# Side-chain replacements in a minibinder against AmpD

A helical tyrosine, with a proline beside it and another on a nearby loop, marks the site studied here on the bacterial 1,6-anhydro-N-acetylmuramyl-L-alanine amidase AmpD.

Target sequence: MINSHRLESAKQISSPNFNKRPNQAISLIVIHNISLPPGKFNNNHIEDFFTNQLDTNQHPYFKTIKDLKVSTHLLIKRNGMIIQFVPFNQRAWHAGESNYKGKHNCNDFSIGIELQGDDNTPYESVQYEVLNKVVDLLKSHYPINAIKGHSDISPIRKTDPGPYFKWNKLHAIT

Starting 75-residue binder: MNKSDLTLSEADRGIAEELSPEMLKGKAAVEKYAREFAEKYDKPYDAVLELIKWLSELDGKAFEYAKRKILSFIV

A model of the two together, with the target as the first chain:
Amino acid sequence: MINSHRLESAKQISSPNFNKRPNQAISLIVIHNISLPPGKFNNNHIEDFFTNQLDTNQHPYFKTIKDLKVSTHLLIKRNGMIIQFVPFNQRAWHAGESNYKGKHNCNDFSIGIELQGDDNTPYESVQYEVLNKVVDLLKSHYPINAIKGHSDISPIRKTDPGPYFKWNKLHAIT
Amino acid sequence: MNKSDLTLSEADRGIAEELSPEMLKGKAAVEKYAREFAEKYDKPYDAVLELIKWLSELDGKAFEYAKRKILSFIV
């Protein structure tokens, strides 16, 4: 169930990294991957990053991203746990410079879903199960008409969700 | 699917394509490339040295992924 733009099944961790959408239409879901440090999954660094609490002494890569203020709506971890950082009606900072069918600034009209993963590792079966349930709920509450990868809306700049993401396991597309 | 080879600016792609695990073998090589990278991108040497040390510990797909992540920070 979605209640007041929050997924009831998600752990709620509020990010300060959001602003108001310029209009209320939410028409796109963007699928990402993330791992911090790159390729490592068994930790809470992503939660720390999206809340501006990342300890940059924990890994040299973290110093390269220390000044970024970014977020997502949802994170689906390897075990299927869902964390929500931003209410769906608010603009999360997940897409960066982007274009979808001539519409720039995809943060304005999209929901960001991060899969804990990388470009080198298959996603877990439970991540697909949870993602499918979440997408079905979102499509029932918002006028979602497309689901794309970050690489689809920023093809020069981004590679995620990467070659291991099996689009044919996402039922809303098939 | 979108291809990862479209992810970096021209300058960043050039640097990403040149570094290999073999080029980073040994303390002297790591320090040489850390100095060159720090000078080219106007970054603190000590911070870049830690990054290049991390990169030098990787190989294969992990190396290429980490290299791409470091270089997207510059853009």

That tyrosine is the target's Y61. The binder's helix 3 lies against the target stretch from H59 to T64, while helix 4 crosses target P38 toward D118, D119 and N120. Each step modifies the best design so far, called the incumbent, and is compared with it. Every structure, and every gain, loss or tie, is a computational estimate rather than a measurement.

## L6→H/L51→Y

The binder's L6 is a loop residue with no lasting target contact, while L51 on helix 3 rests against target P60 and T64. Consider L6→H/L51→Y, which is predicted to worsen binding greatly. The variant cannot be placed reliably on the target. Burying a tyrosine hydroxyl may be costly, but the loop replacement could also be responsible.

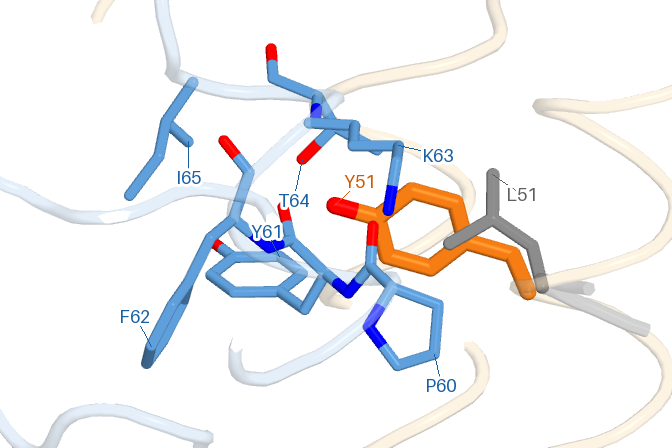
L51→Y laid onto the incumbent's pose, with the old side chain gray, the new one orange and target residues P60 through I65 blue. Dashes in these pictures mark polar contacts in a single prediction; the text goes by what most predictions agree on, which may be fewer bonds.

## L8→G/L51→I

This step pairs the binder's L8, on helix 1 and without a steady partner, with L51, which touches target P60 and T64. For L8→G/L51→I, the model expects binding to hold. The pose shifts, but I51 keeps the same partners, suggesting that a similarly sized hydrophobic side chain serves equally well. The starting design stays the incumbent.

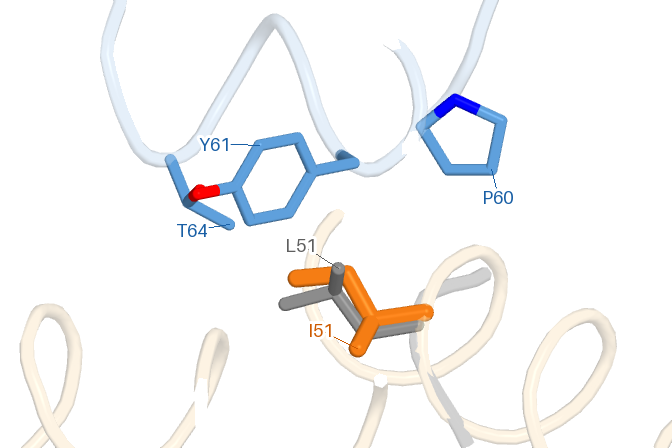
L51→I beside target P60, Y61 and T64.

## K69→R

On helix 4, the binder's K69 lies against target P38 and Y61, close to the like charge of target K158. The K69→R variant is predicted to engage the target less strongly than the incumbent does. No dependable pose emerges. Arginine keeps the charge, so its broader tip may simply fit this space less well.

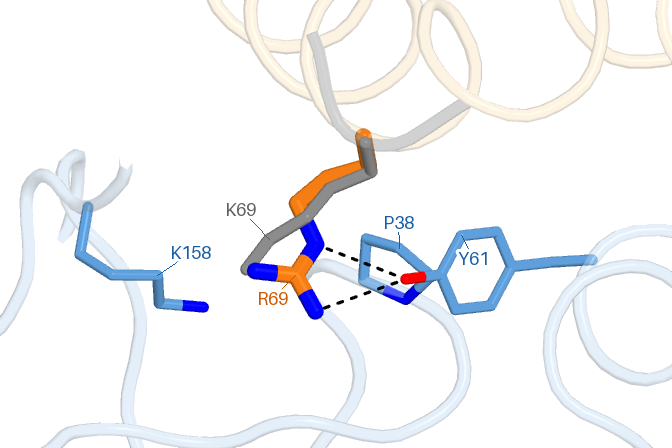
K69→R among target P38, Y61 and K158.

## T7→L

The binder's T7 sits in a loop and makes no consistent target contact. The T7→L variant's modelled grip is about as tight as before. Leucine finds no partner either, which probably explains the tie, although the pose moves and the salt bridge from binder E50 to target K63 disappears. The replacement is not kept.

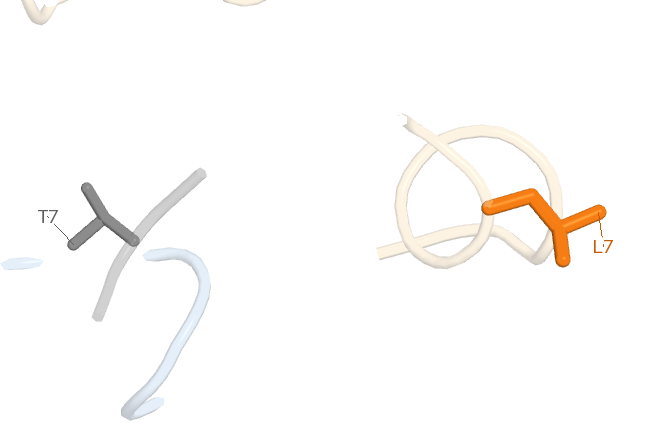
T7→L with the old binder laid onto the new pose and no target residue near enough to draw.

## E50→K/F73→V

The binder's E50, on helix 3, forms a salt bridge with target K63, and its loop residue F73 leans on target T64. With E50→K/F73→V, predicted affinity falls steeply. The binding pose becomes uncertain. Setting lysine against lysine plausibly turns attraction into repulsion, though this step cannot separate that from the loss of the aromatic ring.

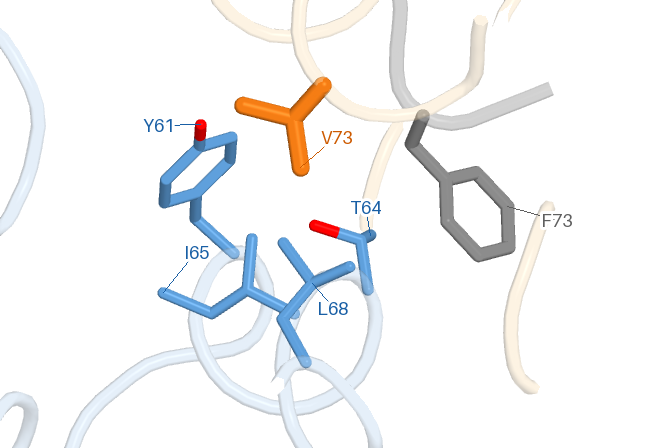
F73→V laid onto the incumbent's pose, near target Y61, T64, I65 and L68.

## W54→F/K61→I

The binder's W54, on helix 3, nestles against target P38, H59 and Y61. Its K61, on helix 4, touches target N120, makes a backbone hydrogen bond with it, and also hydrogen-bonds to target Y164. The computed verdict on W54→F/K61→I is that it binds far worse. There is no trustworthy pose to inspect. A smaller ring may cover too little surface, and isoleucine cannot make side-chain hydrogen bonds, so either could contribute.

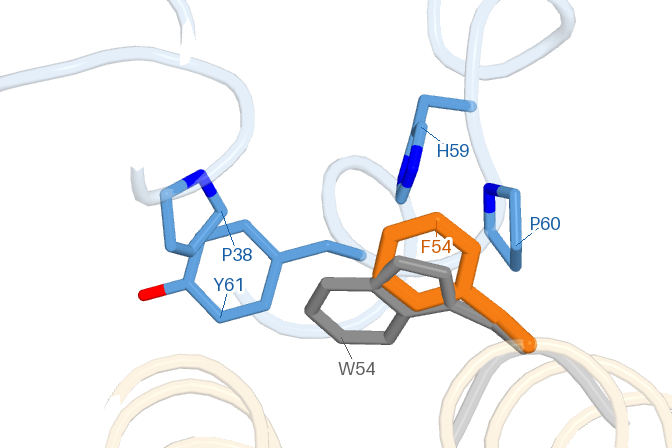
W54→F laid onto the incumbent's pose, with target P38, H59, P60 and Y61.

## K69→V

The binder's K69 still lies along target P38 and Y61. Consider K69→V, which is expected to weaken binding sharply. The model finds no convincing placement, even with the like charge near target K158 removed. Since arginine also loses ground, lysine's long, slender shape may be what fits here. Valine is also a poor helix former.

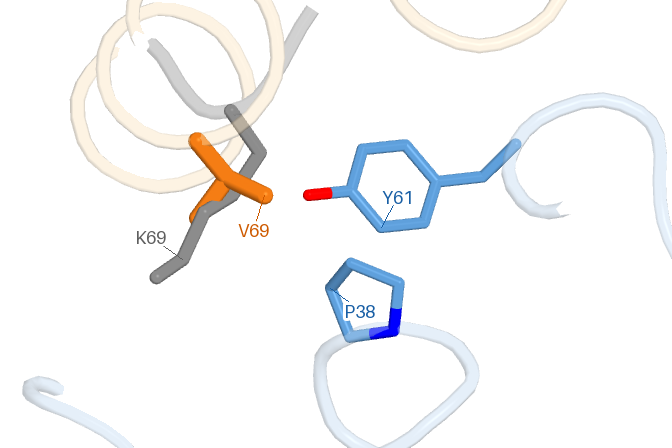
K69→V next to target P38 and Y61.

## E50→R

Here the binder's E50, the salt-bridge partner of target K63, changes alone. For E50→R, the model expects binding to fall a long way. The pose is left unresolved. Because T7→L loses the same bridge at no evident cost, placing a positive charge near target K63 is the likelier problem, in keeping with the E50→K step.

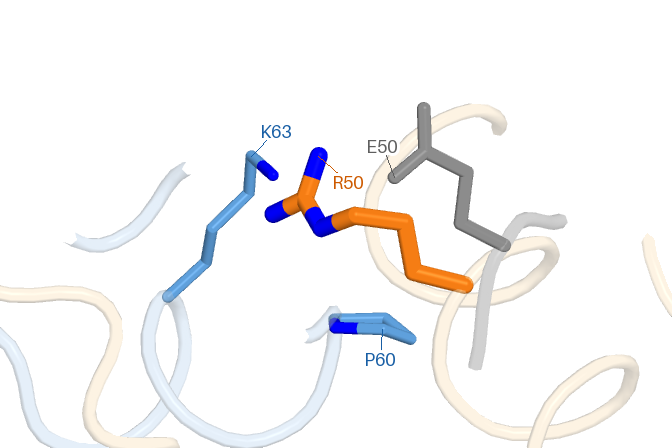
E50→R laid onto the incumbent's pose, near target P60 and K63.

## I70→Y

The binder's I70, on helix 4, only grazes target Y61. The I70→Y variant is predicted to engage the target far less strongly than the incumbent does. It has no reliable pose, so contacts cannot explain the loss, though there may be too little room for a tyrosine ring.

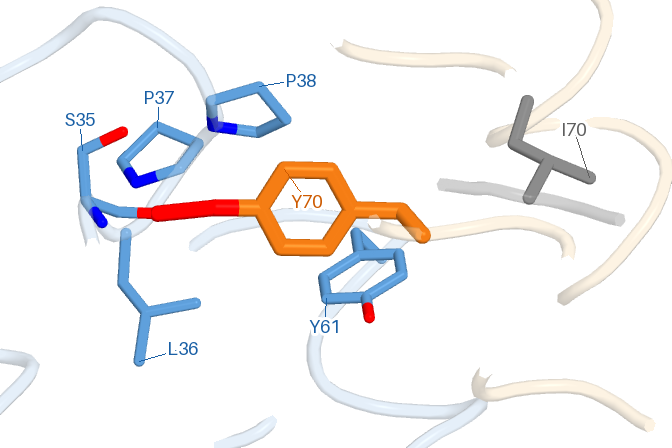
I70→Y with target S35, L36, P37, P38 and Y61.

## K3→R/Y65→V

The binder's loop residue K3 has no regular target partner, whereas Y65 on helix 4 spreads over target P38, D118 and D119. The K3→R/Y65→V variant's computed grip is much looser than before. No settled arrangement is found. Valine probably cannot span the surface that tyrosine covers, although its effect is not isolated. The starting design remains the incumbent.

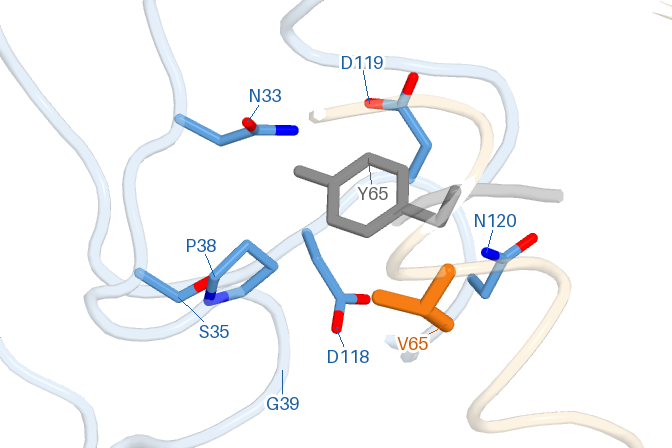
Y65→V amid target residues including N33, P38, D118, D119 and N120.

## L51→F

The binder's L51, resting on target P60 and T64, now changes by itself. With L51→F, predicted affinity rises greatly, and the variant becomes the incumbent.

F51 sits against target P60 and the pose shifts. On helix 4, binder Y65 gains a hydrogen bond to target N33, binder R68 gains one to the backbone of target I156, and binder I70 settles against target Y61. In exchange, R68 loses its salt bridge with target D119, and binder K69 leaves target P38. A flat, nonpolar ring suits a proline surface and may seat the whole binder better. Isoleucine lacks that ring, while tyrosine adds a polar hydroxyl.

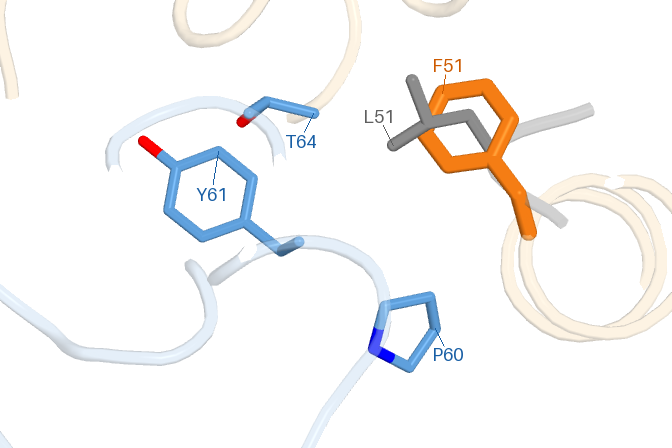
L51→F beside target P60, Y61 and T64.

## F51→W/A66→Y

The binder's F51 contacts target P60, and its A66 on helix 4 just brushes target P38. The forecast for F51→W/A66→Y is that it binds much worse. The model cannot position it with confidence. Both replacements add bulk, so crowding at either place is a reasonable guess. F51 and A66 stay.

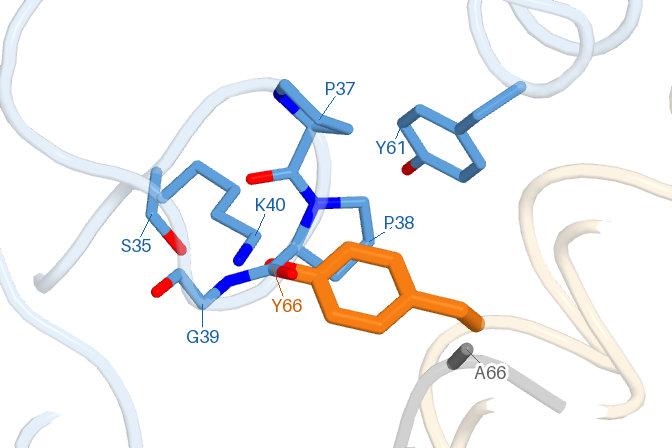
A66→Y laid onto the incumbent's pose, near target residues including P37, P38, G39 and Y61.

## R68→Y/S72→Y

On helix 4, the binder's R68 hydrogen-bonds to the backbone of target I156 and touches target T159, while its S72 scarcely reaches target R157. Consider R68→Y/S72→Y, which is predicted to impair binding severely. No clear pose results. Losing arginine's hydrogen bond, adding bulky rings, or both could be the cause.

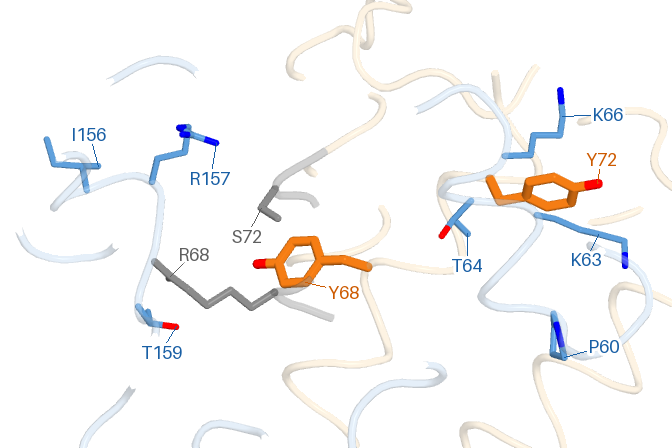
R68→Y/S72→Y laid onto the incumbent's pose, with target residues including I156, R157 and T159.

## D12→L/A47→E

The binder's D12, on helix 1, touches target T64, and its A47 on helix 3 has no stable contact. For D12→L/A47→E, the model expects binding to rise substantially. Both replacements join F51 in the incumbent.

L12 lies against target K63 and T64, and E47 both touches K63 and forms a salt bridge with it. Binder F51 and I70 gain contact with target T64, while binder I74 and V75 lose their hold on target K158. Lysine has a greasy stem and a charged tip, so leucine and glutamate plausibly complement it together, though neither can be credited alone.

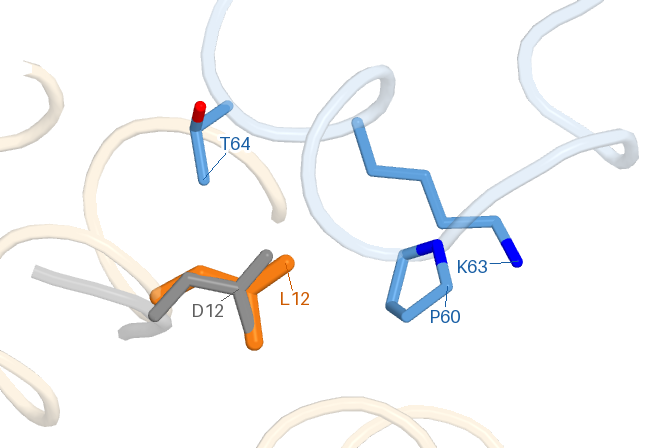
D12→L near target P60, K63 and T64.

## S9→Y/W54→M

The binder's S9, on helix 1, meets target T64, and its W54 now covers target P38, H59, P60 and Y61. The S9→Y/W54→M variant is expected to engage the target much less strongly than the incumbent does.

Y9 contacts target K63 and K66 instead, and M54 keeps all the old partners except P38. Binder E47 stops packing against target K63, although binder V75 gains a backbone hydrogen bond with target G96. Tyrosine may intrude on the arrangement around K63, and methionine may be a poor substitute for tryptophan's broad face.

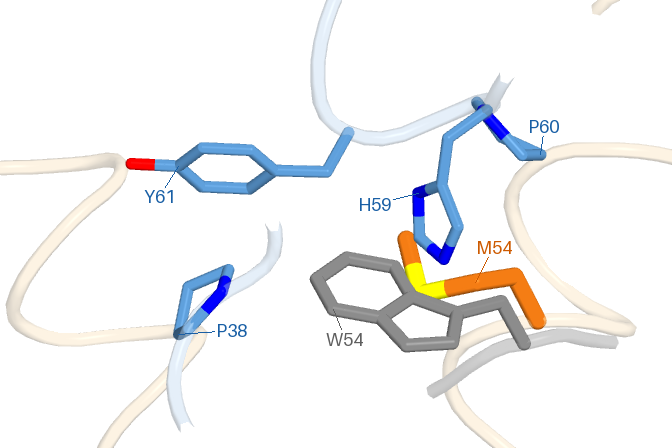
W54→M with target P38, H59, P60 and Y61.

## I74→F

In the binder's terminal loop, I74 makes only glancing contact with target L68 and K158. The I74→F variant's predicted grip is essentially no tighter or looser than before. Binder K69 regains target P38, but F74 finds no lasting partner, so the ring seems to add little. The incumbent keeps I74.

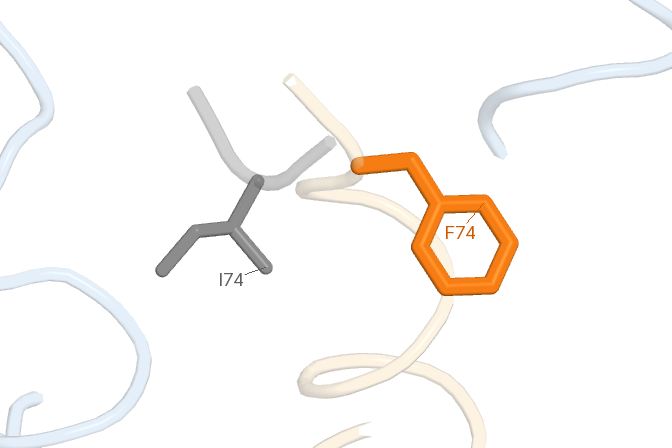
I74→F with the old binder laid onto the new pose and no target residue within drawing range.

## S9→A/F73→G

The binder's S9 touches target T64, and its F73 now makes a backbone hydrogen bond to target R157. With S9→A/F73→G, predicted affinity rises, and both replacements are carried forward.

A9 stays against target T64, while G73 makes its backbone bond to target K158. Binder I74 gains its own backbone bond to K158 and reaches target F49. Binder K69 returns to target P38, and binder I70 leaves target T64. Glycine may give the tail a freedom that phenylalanine and valine do not, and alanine favors a helix without tyrosine's bulk. Their separate contributions are unknown.

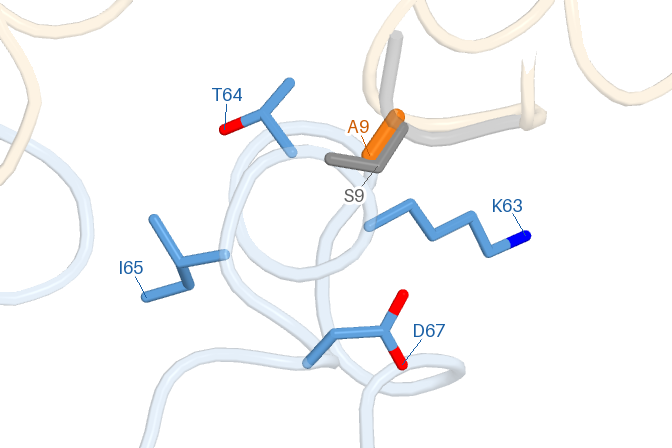
S9→A near target K63, T64, I65 and D67.

## The design with S9→A/D12→L/A47→E/L51→F/F73→G

The best design overall is: MNKSDLTLAEALRGIAEELSPEMLKGKAAVEKYAREFAEKYDKPYDEVLEFIKWLSELDGKAFEYAKRKILSGIV

It is predicted to bind far better than the start, and its interface is modelled with confidence.

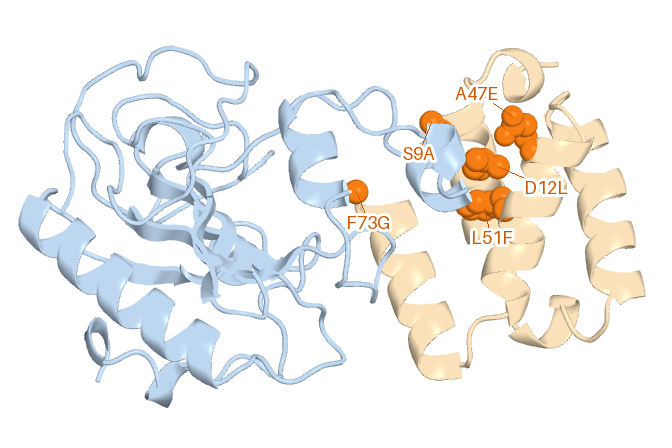
The whole final complex, with the target pale blue, the binder pale orange and the side chains that differ from the start as orange spheres.

## What this target wants from a binder

The predictions favor nonpolar cover over the target's H59 to T64 stretch, with phenylalanine at binder position 51, tryptophan at 54, leucine at 12 and a small residue at 9. Phenylalanine has the cleanest support, since the others are tested only in pairs. Near target K63 they favor negative charge, supplied by glutamate at 47, and disfavor positive charge at 50.

On helix 4, the predictions favor keeping the binder's existing side chains: K61 by target N120, Y65 over target P38, D118 and D119, R68 against target T159, K69 on target P38 and I70 on target Y61. In the tail, glycine at 73 accompanies backbone hydrogen bonds to target R157 and K158, with binder I74 resting on target F49 and I65.

Variants that shrink binder positions 54 or 65, replace lysine at 69, or bring tyrosine to 66, 68, 70 or 72 are all predicted to bind worse, as are those with tyrosine or tryptophan at 51. Most of these warnings come from paired replacements, so they are firmest at 69 and 70.